# Mutating a minibinder against a RidA family protein

The binder covers a mostly helical patch on a RidA family protein from Sphingomonadales. A glycine-rich loop leads into one helix, and beside it runs another that mixes small and hydrophobic side chains with polar ones. Our 86-residue minibinder lies across this surface using its first and third helices.

Target sequence: MAALVGALGLSAGAWAGPVEYYPTGAPPSARPFSEAVRVDDILYLSGEIGTTESGALASGGLPGEARQVMENIGAKLRKRGLGFDDVFKCTVMLADITRWAEFNAVYINYFKPGRLPARSAFGANGLALGAAVELECSAKFPD

Starting binder: SEEDEEGGKTEEERKEEMKVLIEPLKLYINNKKEALESAGEKEKAEKFYEKGSKLLDDLKEEFKKGDPEKTKDAKDELLEYIEKVQ

Predicted structure:
């Protein structure tokens, strides 16, 4: 029975506890959070803003930042062998909630109809670096 | 300079935002047409595509003319239409 549980439900020795922390690569004093955390078969990504590799916000205002946010999330998913088809939940934070339709116009093109994640969206008093949008998504590893 | 007006945006920044938004809007229209076709709604898909494409062309035209208020109105009309069609 224990061998079957180890083979079916728990990857023996792969996780000494079901939680794995993926670091940002920055010191904790600069970024006191993980890039992502895996709990069993769920990946929780930290929120992303639209920074390019230079660390600056992408040009093009909300539409440009939204595109960069989606690309950043995509890159983080691919590092774990996942894609947007594996995303099941997102939270949208907008500096200006009245512009949610512009964000949606970018966001929706990354998903298949019928596979849209569960979602909350709200306005925030401000976001890091003065970002126009921040997006936090979670994904499920396939069996 | 005008960059510190409402929201801190210059006219150059507003133009850049619109340029970046055009391609996603085209994709949104195309993807929604395809979704309607896949759901068996061929007539609805064709009507949606025709009106959506016209509204996008109107937006591009207003953008070329350069009136920010009219460009915003055209953008809002297109987005509202795309999201309204089910």
């Amino acid at each position: 029975m224990a061998a079957l549980v180890g083979a079916l439900g728990l990857s023996a020795g792969a996780w000494a506890g079901p939680v794995e922390y993926y670091p940002t690569g920055a010191p904790p004093s600069a970024r006191p959070f993980s890039e992502a955390v895996r709990v069993d078969d769920i990946l929780y990504l930290s929120g992303e803003i639209g920074t390019t590799e230079s660390g600056a916000l992408a040009s093009g205002g909300l539409p440009g930042e939204a595109r960069q946010v989606m690309e950043n999330i995509g890159a983080k998913l691919r590092k774990r062998g996942l894609g947007f088809d594996d995303v099941f939940k997102c939270t949208v934070m907008l500096a200006d909630i009245t512009r949610w339709a512009e964000f949606n116009a970018v966001y929706i093109n990354y998903f298949k109809p019928g596979r849209l994640p569960a979602r909350s969206a709200f306005g925030a008093n401000g976001l890091a670096l003065g970002a126009a949008v921040e997006l936090e998504c979670s994904a499920k590893f396939p069996d | 300079s005008e960059e510190d007006e409402e929201g801190g945006k210059t006219e150059e920044e507003r133009k850049e935002e619109m340029k970046v938004l055009i391609e996603p809007l085209k994709l949104y229209i195309n993807n929604k047409k395809e979704a309607l076709e896949s759901a068996g709604e061929k007539e609805k898909a064709e009507k949606f595509y025709e009106k959506g494409s016209k509204l996008l062309d109107d937006l591009k035209e207003e953008f070329k003319k350069g009136d920010p208020e009219k460009t915003k109105d055209a953008k809002d009309e297109l987005l509202e239409y795309i999201e309204k069609v089910q």

All structures and binding outcomes here are computed, and none has been checked by experiment. Each round mutates the reference, meaning the best design so far.

## Round 1: Glu16Met and Leu21Ile

The interface after Glu16Met and Leu21Ile is predicted to be far less stable. In the first helix, Glu16 only grazes the target's Gly60, while Leu21 rests against its Pro63. The variant cannot be placed reliably, so we have no new contacts to inspect. Isoleucine's branch near the backbone may fit poorly against the proline, but methionine could also be responsible.

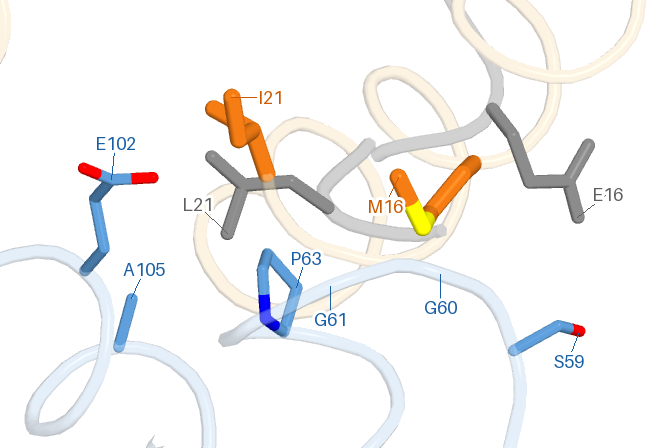
Leu21Ile and Glu16Met laid onto the earlier pose near target Gly60 and Pro63, with old side chains gray, new ones orange and target residues blue. Each close-up shows one of several predicted models, with close polar atoms joined by dashes; the discussion ignores those that don't recur across predictions.

## Round 2: Pro24Ala and Tyr28Phe

Following Pro24Ala and Tyr28Phe, the modelled complex shows improved binding. Both first-helix positions keep their backbone hydrogen bonds to the target's Asn109. Ala24 still sits on target Val106, and Phe28 keeps Ile108 but leaves Ala105, which binder Leu25 now covers. Binder Asn31 loses its bond to Asn109, and Lys75 and Leu79 stop packing against target Glu102.

Removing a proline probably regularizes the helix, and phenylalanine suits a hydrophobic neighbour, though the effects cannot be separated. Both mutations enter the reference.

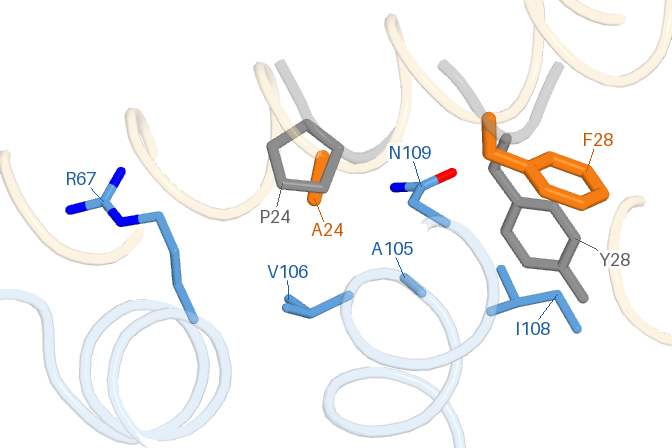
Pro24Ala and Tyr28Phe beside target Val106, Ile108 and Asn109.

## Round 3: Glu69Lys and Lys84Glu

Glu69Lys with Lys84Glu comes out as affinity-neutral in the prediction. Neither third-helix position holds a steady contact with the target before or after, which probably explains why reversing their charges matters so little. The reference stays.

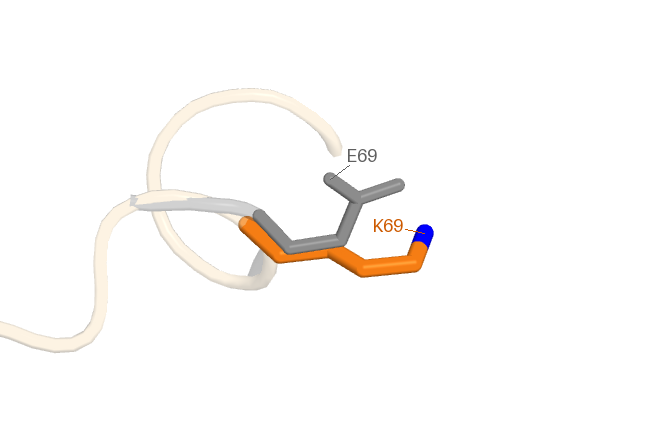
Glu69Lys, with no target residue close enough to draw.

## Round 4: Phe28Tyr and Leu79Val

Introduce Phe28Tyr and Leu79Val and you get a steep decline in predicted binding. Tyr28 keeps the target's Ile108 and Asn109, Val79 in the third helix still touches its Ala101, and binder Ala35 even gains target Pro113. These contacts don't explain the drop. The restored hydroxyl may be costly to bury, or valine, shorter and less suited to helices, may support the interface poorly.

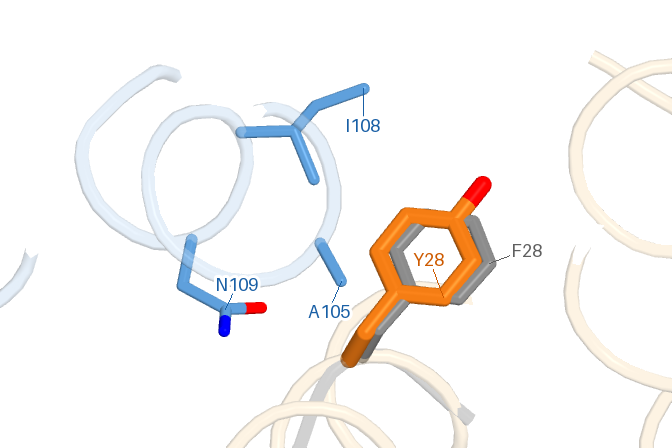
Phe28Tyr beside target Ala105, Ile108 and Asn109.

## Round 5: Leu27Lys and Ile82Met

With Leu27Lys and Ile82Met, the modelled interface is more stable. Lys27, in the first helix, lies against the target's Asn109 as leucine did. In the third helix, Ile82 had no steady partner, whereas Met82 reaches target Ala105, and binder Leu79 regains Glu102.

Methionine's long, flexible chain plausibly fills the space over the small alanine, while lysine may suit the polar surroundings of Asn109. Either could supply the gain, and both are carried forward.

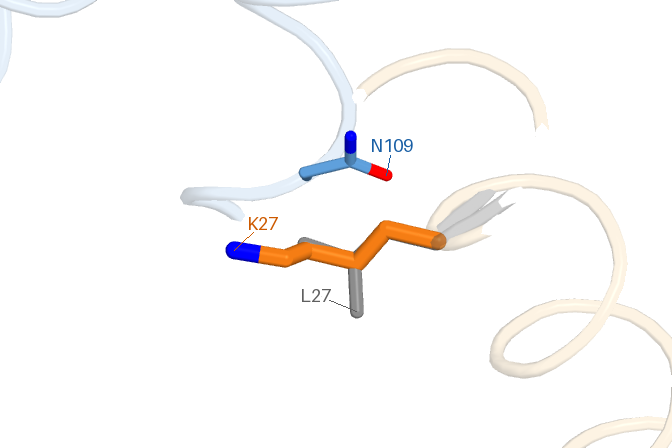
Leu27Lys beside target Asn109.

## Round 6: Glu16Ser and Lys75Glu

After Glu16Ser and Lys75Glu, the complex shows impaired binding in the model. In this reference, Glu16 hydrogen-bonds to the target's Ser59 and lies against Ser59 and Gly60, which the shorter serine merely brushes. In the third helix, Lys75's salt bridge to target Glu102 gives way to a meeting of negative charges. Both changes look unfavorable, and a new contact between binder Val20 and target Gly64 does not compensate.

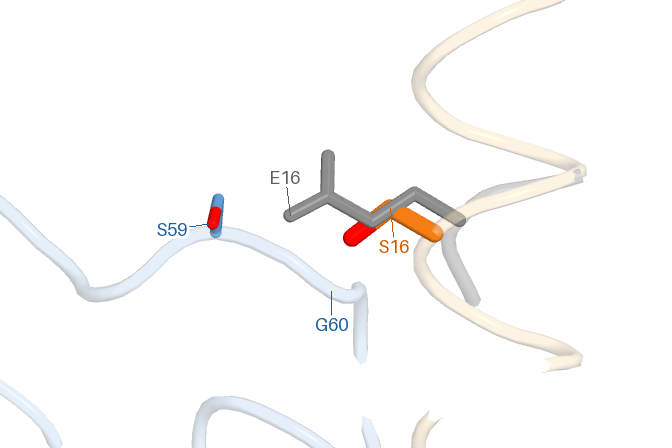
Glu16Ser beside target Ser59 and Gly60.

## Round 7: Ala24Ser and Lys27Leu

The prediction marks Ala24Ser with Lys27Leu as affinity-reducing. Both positions keep their target partners, Val106 and Asn109, and binder Leu79 slips off Glu102, so the contacts say little. Serine may be too polar against valine, or leucine less comfortable than lysine beside asparagine.

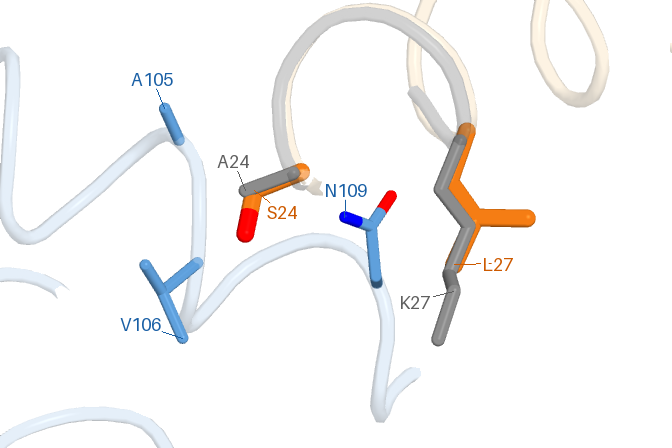
Ala24Ser and Lys27Leu near target Ala105, Val106 and Asn109.

## Round 8: Gly7Ala and Glu69Lys

Make Gly7Ala and Glu69Lys and predicted binding hardly shifts. Position 7 lies in the binder's opening loop and, like 69, has no lasting target contact in either form. We keep the reference.

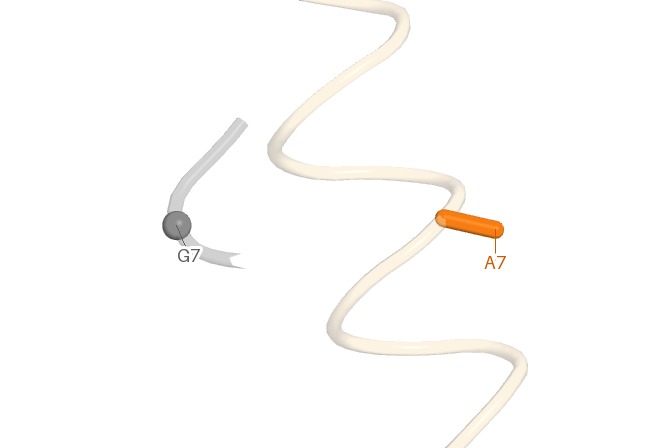
Gly7Ala, with the old binder laid onto the new pose and no target residue close enough to draw.

## Round 9: Ile29Leu and Lys72Arg

The interface after Ile29Leu and Lys72Arg is predicted to be about as stable as before. These conservative swaps, in the first and third helices, do not engage the target. Binder Met82 picks up target Ile108 without apparent benefit, and neither mutation is kept.

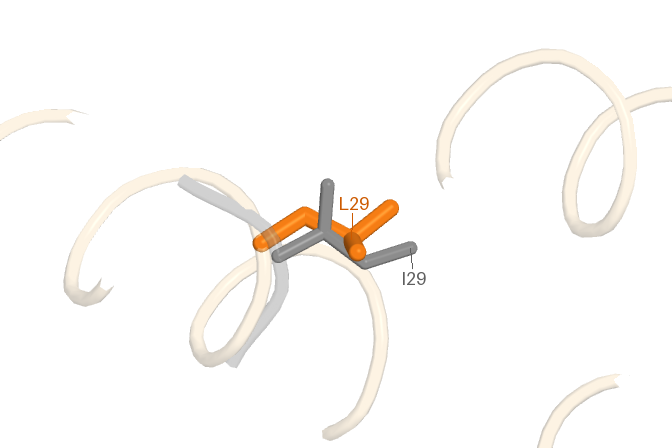
Ile29Leu, with no target residue within drawing range.

## Round 10: Glu17Asp and Lys27Ile

Following Glu17Asp and Lys27Ile, modelled binding is severely impaired. Glu17, in the first helix, stretches along the target's Gly60, Gly61 and Pro63 and forms a salt bridge with Arg99, despite the like charge of nearby Glu102. The shorter aspartate keeps the bridge but loses Gly61. Ile27 still touches Asn109, while the reference's salt bridge from binder Glu23 to target Arg67 disappears. Reduced reach at 17 and lost charge at 27 could both contribute.

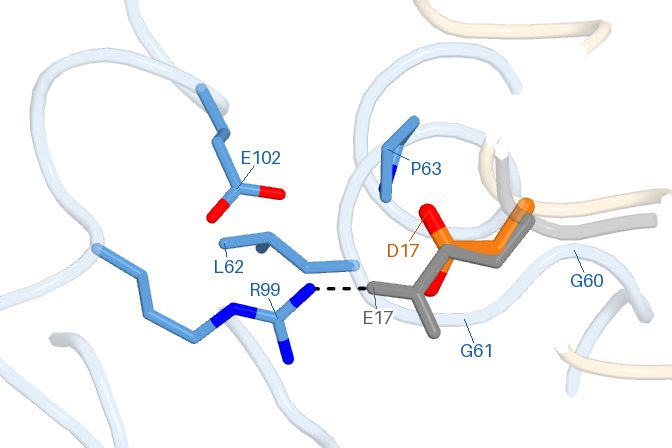
Glu17Asp near target Gly60, Gly61, Pro63 and Arg99.

## Round 11: Glu17Asp and Leu25Ile

Glu17Asp paired with Leu25Ile is computed to reduce affinity. This time Asp17 retains only the target's Gly60, losing the Arg99 bridge, and Ile25 scarcely reaches Ala105, where leucine packed. Binder Lys9 no longer sits near the like charge of Arg99, but that relief seems insufficient to offset the thinner packing.

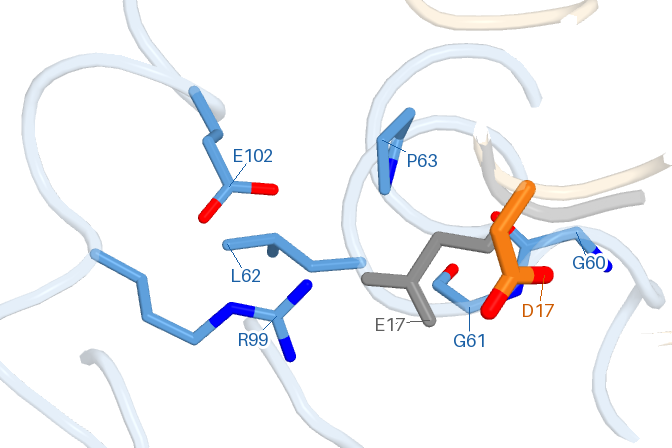
Glu17Asp beside the target's Gly60 to Pro63 stretch, Arg99 and Glu102.

## Round 12: Phe28Met and Leu79Gly

Introduce Phe28Met and Leu79Gly and predicted binding declines. Met28 keeps the target's Ile108 and Asn109 and adds Ala105, and binder Asn31 regains its bond to Asn109. However, Gly79 has no side chain to cover target Ala101 and Glu102, and binder Met82 leaves Ala105. The third helix probably loses its hold, though giving up the aromatic ring may also cost something.

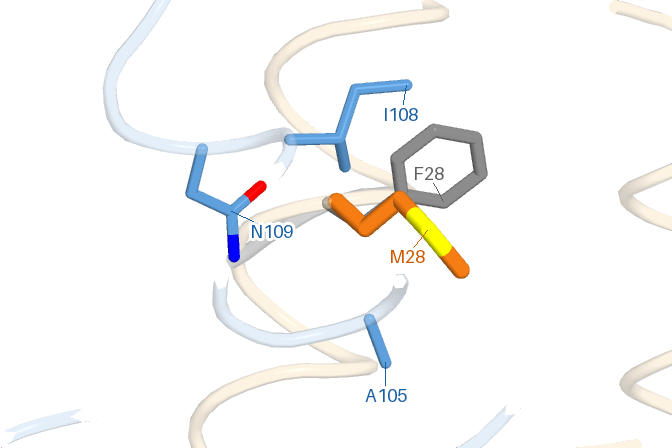
Phe28Met beside target Ala105, Ile108 and Asn109.

## Round 13: Glu17Asp and Leu79Ile

With Glu17Asp and Leu79Ile, the modelled interface is much less stable. Asp17 touches the target's Gly60 and Pro63 and hydrogen-bonds to the Gly61 backbone, but lacks the Arg99 bridge. Ile79 only skims target Ala101 and Glu102. Every pairing with Asp17 so far has done worse, suggesting that glutamate's length matters, although the mutation is never tested alone.

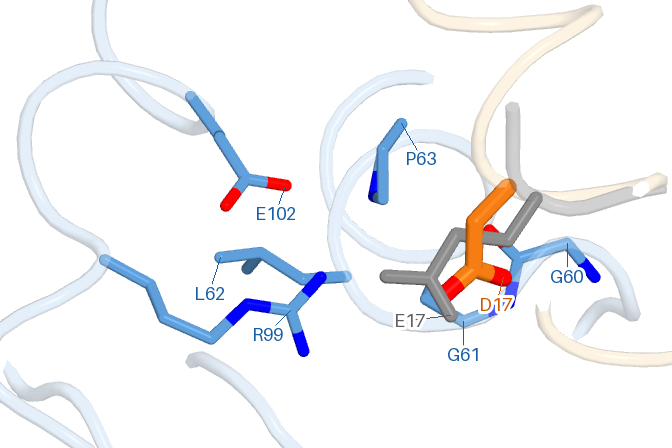
Glu17Asp with target Gly60, Gly61, Pro63 and Arg99.

## Round 14: Glu16Asp and Ile29Leu

After Glu16Asp and Ile29Leu, the complex shows essentially unchanged binding in the prediction. Asp16 trades glutamate's contacts for a hydrogen bond to the backbone of the target's Gly60, and Leu29 makes no steady contact. A shorter acid seems acceptable at 16, perhaps because it still bonds to the loop. The reference stands.

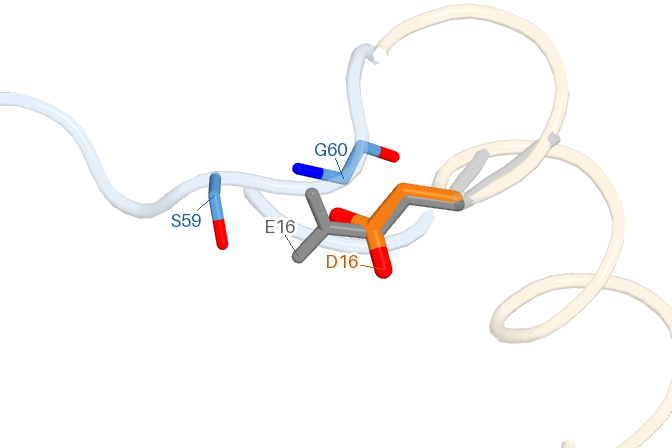
Glu16Asp beside target Ser59 and Gly60.

## Round 15: Leu21Asn and Phe28Trp

Leu21Asn with Phe28Trp is predicted to be strongly affinity-reducing. In the reference, Leu21 lies against the target's Pro63 and Glu102, and Phe28 against Ile108. The variant finds no dependable pose. A polar amide may be a poor cover for proline, and tryptophan may be too bulky, but neither idea can be checked.

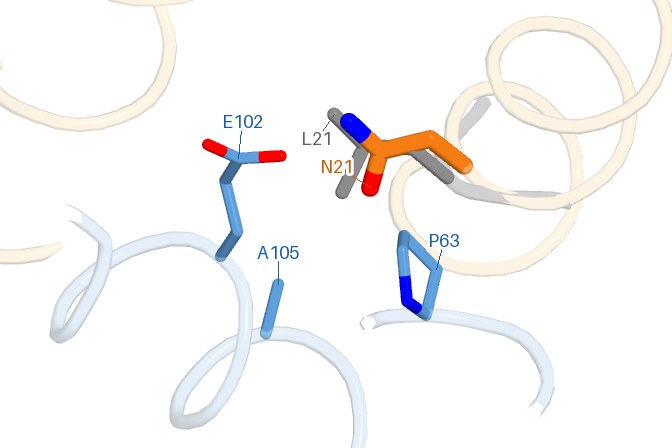
Leu21Asn laid onto the earlier pose near target Pro63, Glu102 and Ala105.

## Round 16: Lys27Glu and Phe28Arg

Make Lys27Glu and Phe28Arg and predicted binding falls sharply. Again the model cannot settle on a placement. Arginine would bring charge to where phenylalanine covered the target's Ile108, a likely penalty, and the reversed charge beside Asn109 may add to it.

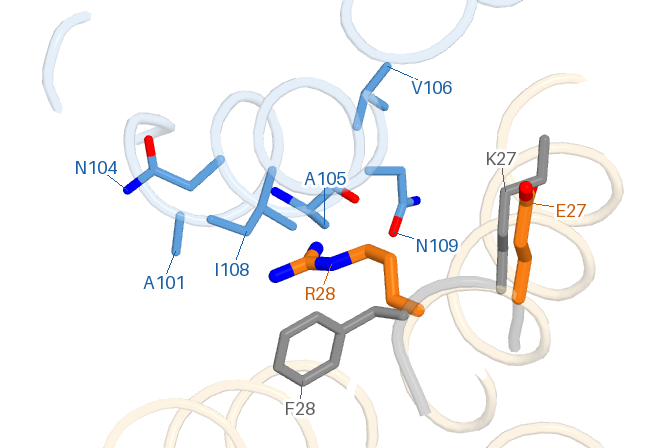
Phe28Arg and Lys27Glu laid onto the earlier pose near target Ala105, Ile108 and Asn109.

## Round 17: Glu17Leu and Leu21Phe

The interface after Glu17Leu and Leu21Phe is predicted to be far less stable. No trustworthy pose emerges, so any explanation is inference. Leucine cannot form a salt bridge with the target's Arg99, and phenylalanine may crowd the space by Pro63 and Glu102.

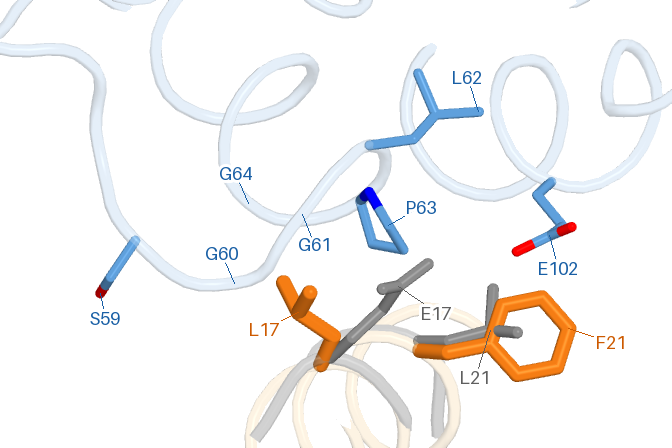
Glu17Leu and Leu21Phe laid onto the earlier pose near target Gly60, Pro63 and Glu102.

## Round 18: Glu77Lys and Leu78Phe

Following Glu77Lys and Leu78Phe, modelled binding is about the same. Neither third-helix position engages the target. Binder Leu21 and Leu79 lose target Glu102, and Leu25 loses Ala105, so these contacts alone seem not to decide the outcome. Neither mutation is adopted.

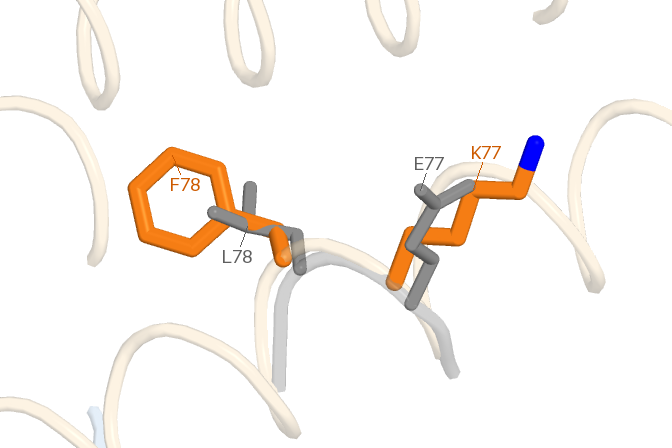
Glu77Lys and Leu78Phe, with no target residue near enough to draw.

## What this target wants from a binder

The best design is the reference from round 5, carrying Pro24Ala, Leu27Lys, Tyr28Phe and Ile82Met. Its interface is modelled confidently, and it is predicted to bind far better than the start.

Final binder: SEEDEEGGKTEEERKEEMKVLIEALKKFINNKKEALESAGEKEKAEKFYEKGSKLLDDLKEEFKKGDPEKTKDAKDELLEYMEKVQ

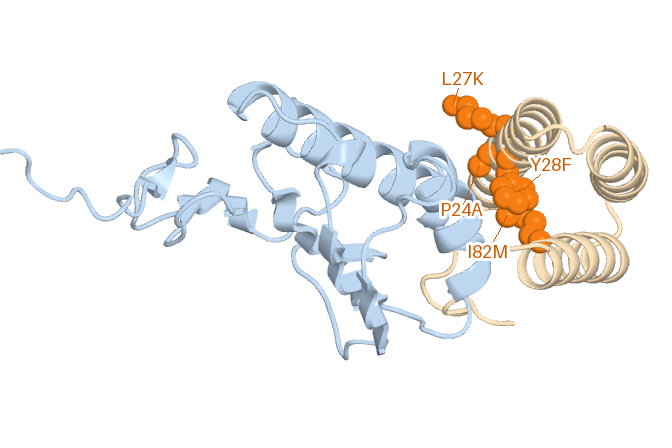
The final complex, with the target pale blue, the binder pale orange and side chains that differ from the start as orange spheres.

The first helix carries most of the interface. At the target's glycine-rich end, the predictions favor glutamate or aspartate at binder position 16, a full-length glutamate at 17 reaching Arg99, and leucine at 21 on Pro63. Further along, they favor a small alanine at 24 on Val106, leucine at 25 by Ala105, lysine at 27 beside Asn109 and phenylalanine at 28 on Ile108.

From the third helix, they favor leucine at 79 over the target's Ala101 and methionine at 82 over Ala105. Salt bridges from binder Lys75 to target Glu102 and from binder Glu23 to target Arg67 complete the interface.

The models argue against shortening 17 or 79, putting an acid at 75, adding bulk or polarity at 21 or 28, and replacing interface leucines with isoleucine or valine. Mutations away from the contact surface change little. Since the mutations all came in pairs, each single-position preference remains an inference.